Engineer: The target is the MBD domain of Drosophila melanogaster histone-lysine N-methyltransferase eggless: LDSYSPLAKPLLSGWERLVMRQKTKKSVVYKGPCGKSLRSLAEVHRYLRATENVLNVDNFDFTPDLK

The starting antibody Fv, numbered sequentially along each chain, is: VH: EVQLVESGGGLVQPGGSLRLSCAASGFTFSDFYMNWVRQAPGKGLEWVGEIFDKDTGYTTHYAESVKGRFTISRDDSKNSLYLQMNSLKTEDTAVYYCARFLDGFGDDDDDPDNEDPWGQGTTVTVSS VL: DIVMTQTPLSLSVTPGQPASISCKSSQSVVLSKNSYLLNWVLQKPGQSPQRLIYESSNRLSGVPDRFSGSGSGTDFTLKISRVEAEDVGVYYCMQSYSPYTFGQGTKLEIK

Analyst: Every structure and binding outcome here is predicted, and none is measured.

Engineer: How does VH N35Q/D53M with VL L37K compare with the start?

Analyst: Predicted binding is far weaker, so the start remains the baseline. There, VH D53 forms a salt bridge with target K36, VL L37 rests against target H45, and VH N35 grazes target R46. The mutant cannot be placed reliably. Losing an acid and adding a lysine near a basic surface may both hurt.

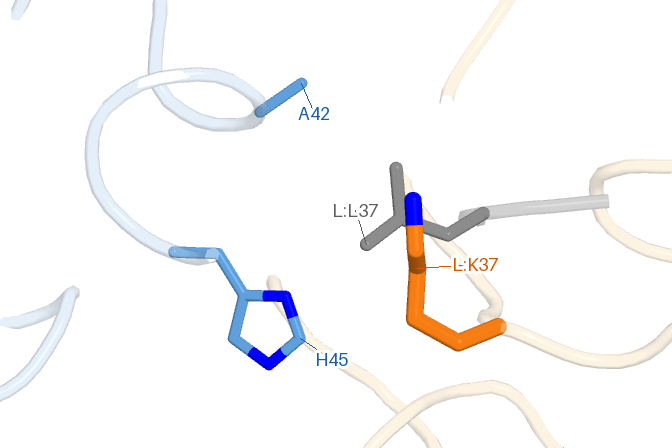
VL L37K is shown near target A42 and H45, with the old side chain gray, the new one orange and target residues blue. The close-ups each come from a single predicted structure, whose polar contacts are dashed; the description keeps to bonds found in a majority of the models.

Engineer: What about VL Y97L alone?

Analyst: The prediction is about level, and the baseline stays. Leucine keeps both the packing against target H45 and the backbone hydrogen bond to it, which suggests that the aromatic ring is dispensable.

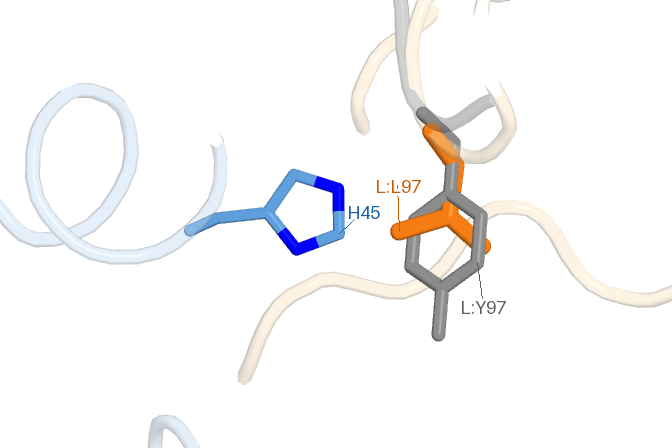
VL Y97L is shown beside target H45.

Engineer: And VH Y33K/F52Y with VL Y100I?

Analyst: This mutant is a better predicted binder and becomes the baseline. VH Y52 still lies against target A50 and adds a hydrogen bond to target R46. That may outweigh the like charge VH K33 brings near the same arginine and the bond to it lost with VL Y100, but no swap is isolated.

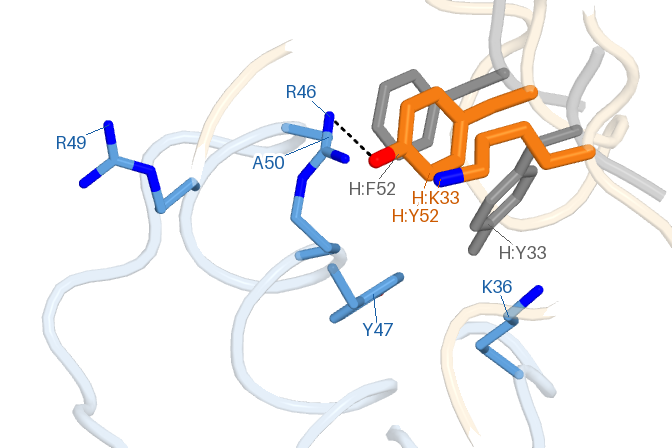
VH F52Y and Y33K appear with target K36, R46, Y47, R49 and A50.

Engineer: From there, what does VH F32N/K33Y/Y52H do?

Analyst: The calculation disfavors it. The restored VH Y33 packs against and hydrogen-bonds to target R46, while VH H52 touches that arginine without the bond tyrosine made. VH position 32 has no lasting contact either way. The lost bond at 52 is one plausible cause.

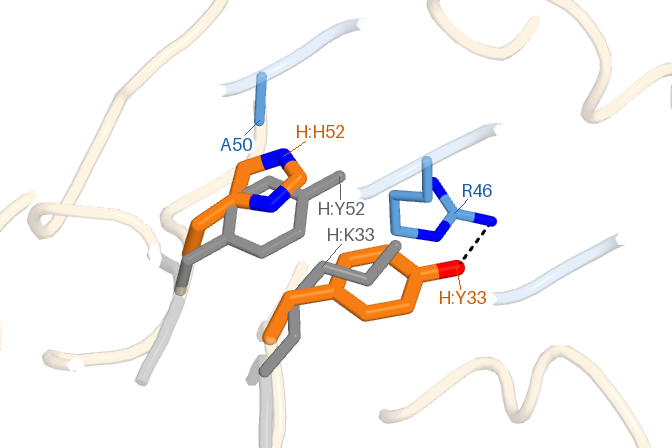
VH Y52H and K33Y appear with target R46 and A50.

Engineer: How does VH D103V with VL Y97K fare?

Analyst: It is far inferior by the score, with no dependable bound arrangement. In the baseline, VH D103 lies against target E43 and R46, and VL Y97 against target H45. Both swaps make the binder more positive, which probably suits this arginine-rich helix poorly.

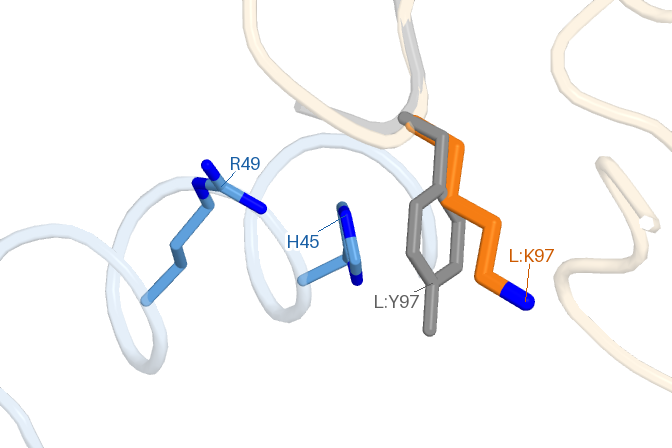
VL Y97K is drawn near target H45 and R49.

Engineer: What happens with VH D108Y and VL L31Y?

Analyst: They are predicted to destabilize the complex. VH D108 only skims target Q22, whereas tyrosine packs against target Q22, K25 and S27 and hydrogen-bonds along that stretch. VL Y31 covers target L41, A42 and H45, as leucine does. The added contacts leave the decline unexplained.

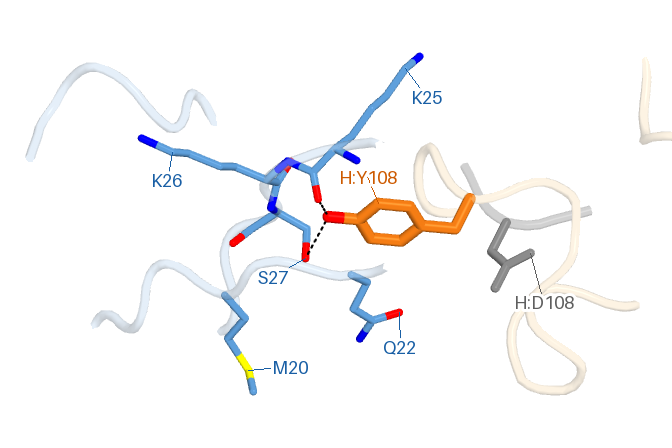
VH D108Y is shown with target M20, Q22, K25, K26 and S27.

Engineer: And VH D53E with VL P99Q?

Analyst: That is a poorer predicted binder. The longer acid keeps the salt bridge to target K36, although VH T56 loses its hydrogen bond to that lysine. VL position 99 hardly reaches the target in either form. Removing proline might loosen CDR-L3, but either swap could be responsible.

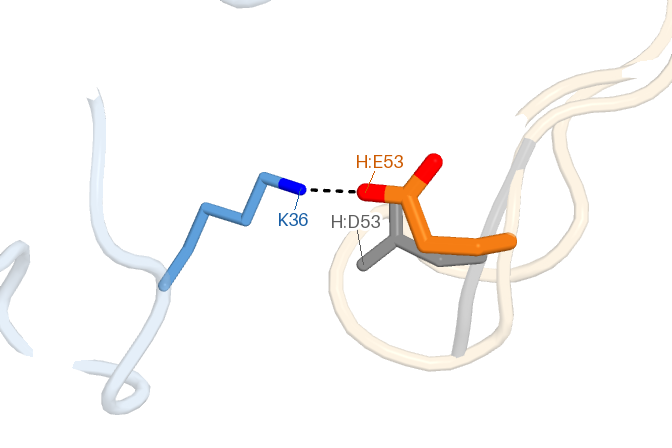
VH D53E is drawn beside target K36.

Engineer: What does VH D55L do by itself?

Analyst: Predicted binding is stronger, and the swap joins the baseline. Aspartate at this CDR-H2 position packs only against target K36, while leucine also reaches target C34. Nonpolar contact with the cysteine and the lysine's carbon chain seems to outweigh the lost hydrogen bond from VH T56 to that lysine.

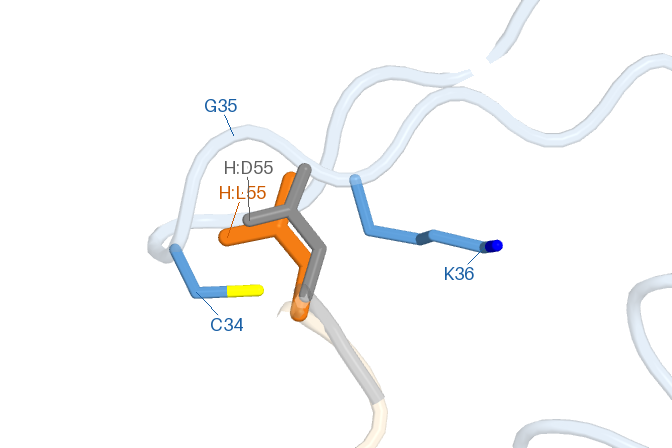
VH D55L appears with target C34, G35 and K36.

Engineer: How about VH G104K in CDR-H3?

Analyst: It is inferior by the score. Glycine just brushes target S40, A42 and E43, and lysine packs against S40 and E43, but VH L55 loses touch with target C34. A positive charge near target R39 may cost more than the packing returns.

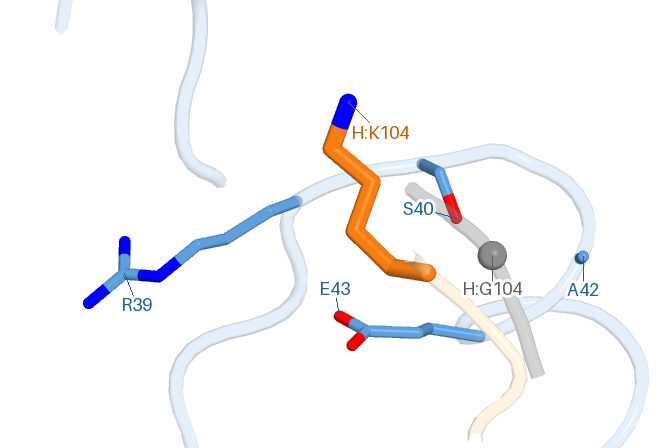
VH G104K is shown with target R39, S40, A42 and E43.

Engineer: And VH G104Y with VL S98G?

Analyst: The calculation slightly favors this pair, so both swaps are carried forward. The tyrosine lies across target R39, S40 and E43, and VH D103 gains a backbone hydrogen bond to target S40. VL G98 keeps serine's backbone bond to target R46. Filling the space at VH 104 without charge may explain the small gain.

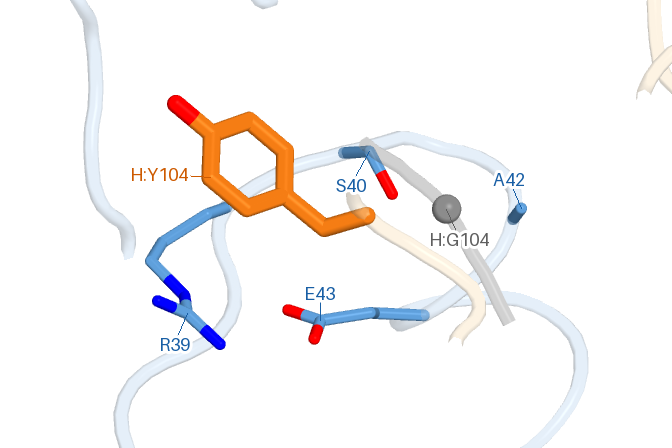
VH G104Y is shown with target R39, S40, A42 and E43.

Engineer: What comes of VL Y97L/G98N/I100Y?

Analyst: Predicted binding is essentially unchanged, so these are left out. VL L97 holds target H45, VL N98 trades a backbone bond to target R46 for a hydrogen bond to target R49, and VL Y100 meets R46. VL L37 loses its contact with H45, so gains and losses may cancel.

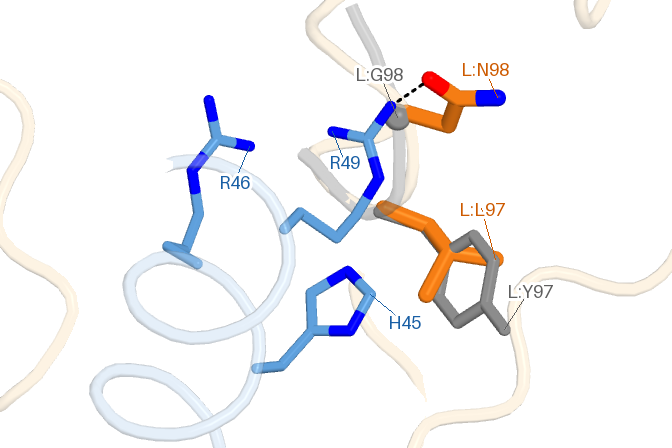
VL Y97L and G98N appear with target H45, R46 and R49.

Engineer: What is the effect of VH T56F?

Analyst: It is predicted to destabilize the complex. Threonine sits against target Y47, and phenylalanine reaches target C34 and K36 too. However, the hydrogen bond from VH Y52 shifts to the backbone of target R46, and VH T59 lets go of target A50. The ring probably displaces its CDR-H2 neighbors.

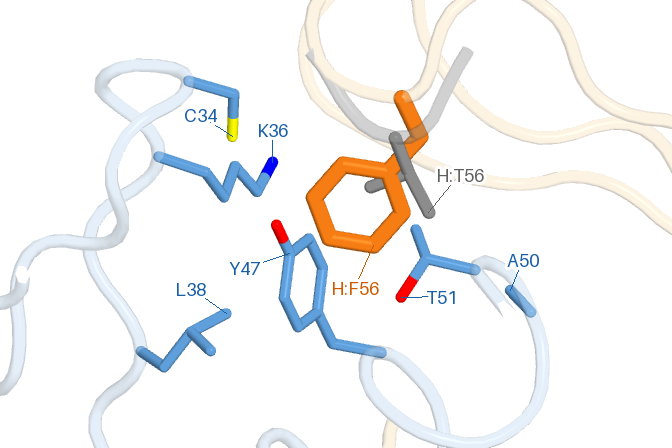
VH T56F is drawn with target residues including C34, K36, Y47 and A50.

Engineer: And shortening an acid, with VH E50D?

Analyst: The calculation has no real preference, and glutamate stays. Aspartate keeps the salt bridge to target R46, though VH T59 loses its contacts with target A50. Charge appears to matter more than length here.

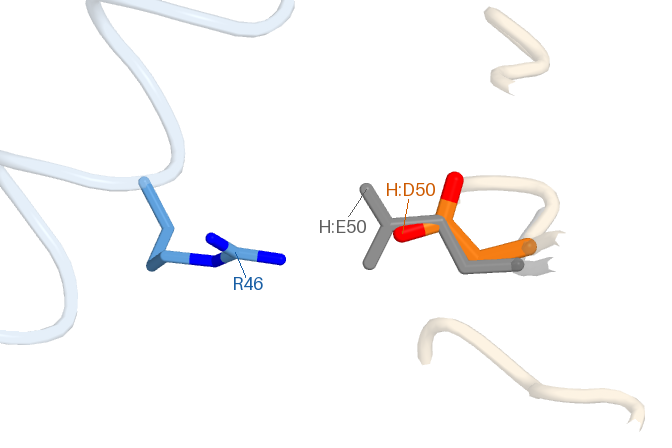
VH E50D is shown beside target R46.

Engineer: Where does VH Y104G with VL S96T land?

Analyst: Predicted binding is slightly weaker. Glycine gives up the packing against target R39, S40 and E43, and VH D103 loses its backbone bond to S40. VL T96 retains the backbone bond to target R46, so the missing tyrosine is the likelier cause.

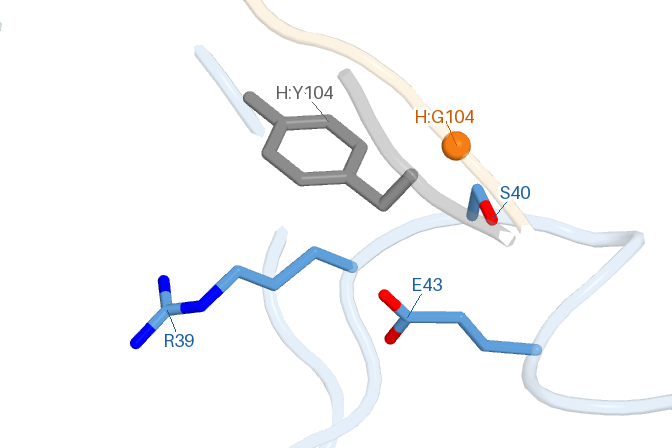
VH Y104G appears with target R39, S40 and E43.

Engineer: What about VH T56Y with VL L37V?

Analyst: This is a far poorer predicted binder. The tyrosine spreads over target K36, Y47 and A50, while the shorter valine touches target A42 in place of H45. VH E50 and Y52 lose their bonds to target R46. That fits crowding by a ring at VH 56, though the valine may contribute.

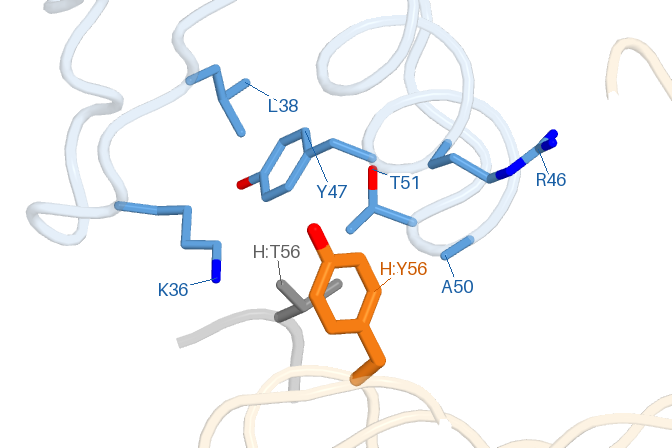
VH T56Y is drawn with target residues including K36, R46, Y47 and A50.

Engineer: How does VH Y104N compare?

Analyst: It is about equal by the score, and tyrosine stays. Asparagine covers the same target residues, R39, S40 and E43, so a smaller neutral side chain seems sufficient.

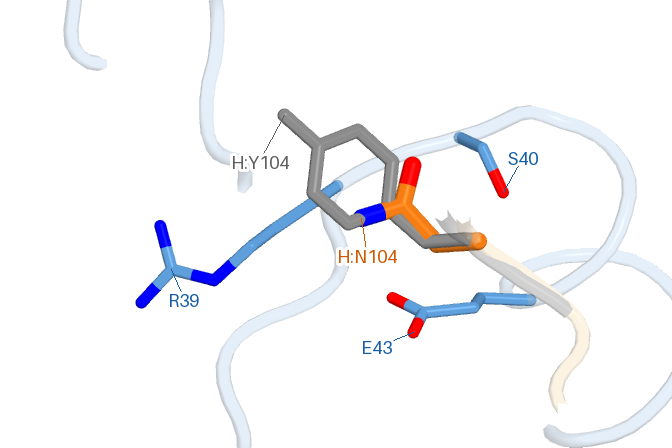
VH Y104N is shown with target R39, S40 and E43.

Engineer: And VH D103R with VL L31I/G98Y?

Analyst: The calculation strongly disfavors it and gives no trustworthy placement. In the baseline, VH D103 touches target S40, A42 and E43, VL L31 covers target L41, A42 and H45, and the VL G98 backbone bonds to target R46. Reversing a charge near that arginine is a plausible cause, but the VL swaps could share the blame.

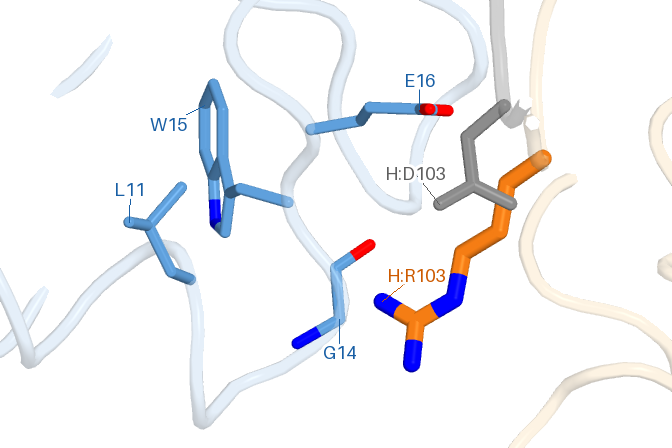
VH D103R appears near target L11, G14, W15 and E16, with the old binder laid onto the new pose.

Engineer: What does VH Y52E/Y104G give?

Analyst: Weaker predicted binding. Glutamate still touches target A50 but, despite its charge, does not replace tyrosine's hydrogen bond to target R46. VH T59 also loses A50, and glycine at VH 104 leaves target R39 uncovered. Both swaps may contribute.

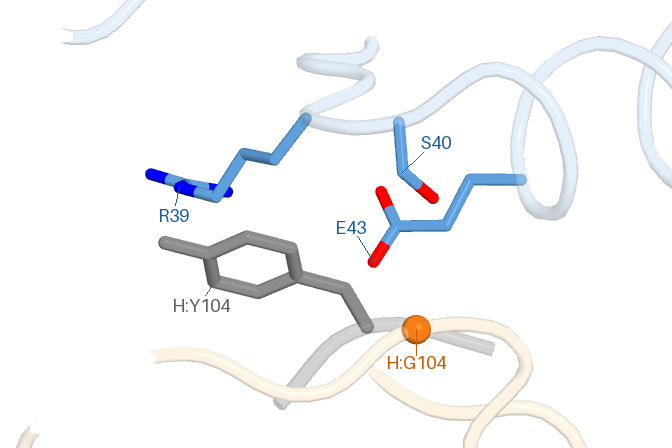
VH Y104G is drawn beside target R39, S40 and E43.

Engineer: And VL E55V/G98Q?

Analyst: Predicted binding hardly moves, and the baseline stands. VL position 55 only grazes target A42 with either side chain. VL Q98 keeps the bond to target R46, which runs through the backbone and so presumably tolerates the swap.

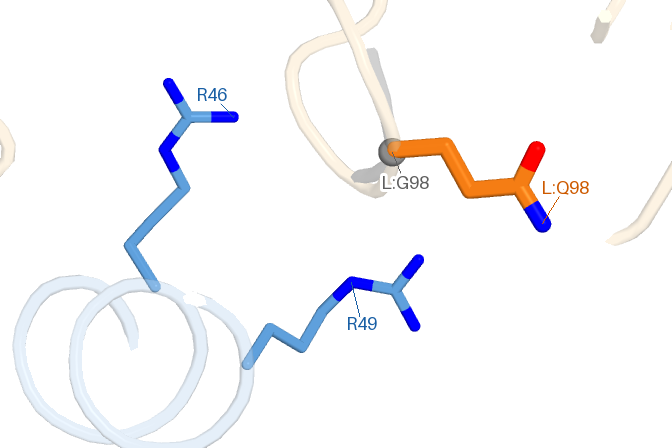
VL G98Q is shown with target R46 and R49.

Engineer: Which design comes out best overall?

Analyst: The one carrying VH Y33K/F52Y/D55L/G104Y and VL S98G/Y100I. It is a far better predicted binder than the start, with a confidently modelled interface. Its sequence is: VH: EVQLVESGGGLVQPGGSLRLSCAASGFTFSDFKMNWVRQAPGKGLEWVGEIYDKLTGYTTHYAESVKGRFTISRDDSKNSLYLQMNSLKTEDTAVYYCARFLDYFGDDDDDPDNEDPWGQGTTVTVSS VL: DIVMTQTPLSLSVTPGQPASISCKSSQSVVLSKNSYLLNWVLQKPGQSPQRLIYESSNRLSGVPDRFSGSGSGTDFTLKISRVEAEDVGVYYCMQSYGPITFGQGTKLEIK

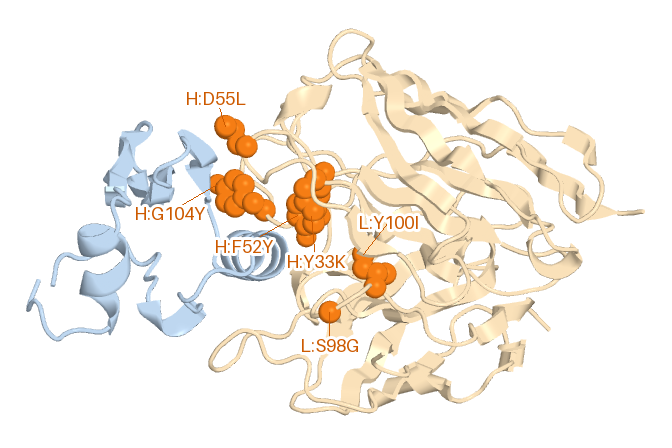
The whole final complex shows the target in pale blue and the binder in pale orange, with side chains that differ from the start as orange spheres.

Engineer: So what does this target want from a binder?

Analyst: The predictions favor acids and hydrogen-bonding groups facing its basic residues. Target R46 is central, met by an acid of either length at VH 50, tyrosine at VH 52 and the backbone of VL 96 and 98. VH D53 pairs with target K36, VH D107 pairs with target K25, and VH D103 sits against the helix.

Around those, they favor leucine at VH 55 against target C34 and K36, a small threonine at VH 56 against target Y47 and, more mildly, a neutral tyrosine or asparagine at VH 104. Target H45 is covered by leucines at VL 31 and 37 and by tyrosine or leucine at VL 97.

They disfavor aromatic rings at VH 56 and lysine at VH 104, even though these add contacts. Mutants that replace VH Y52 also fall behind, and those that remove the acid at VH 53 or 103 fall far behind, although those swaps always come with others.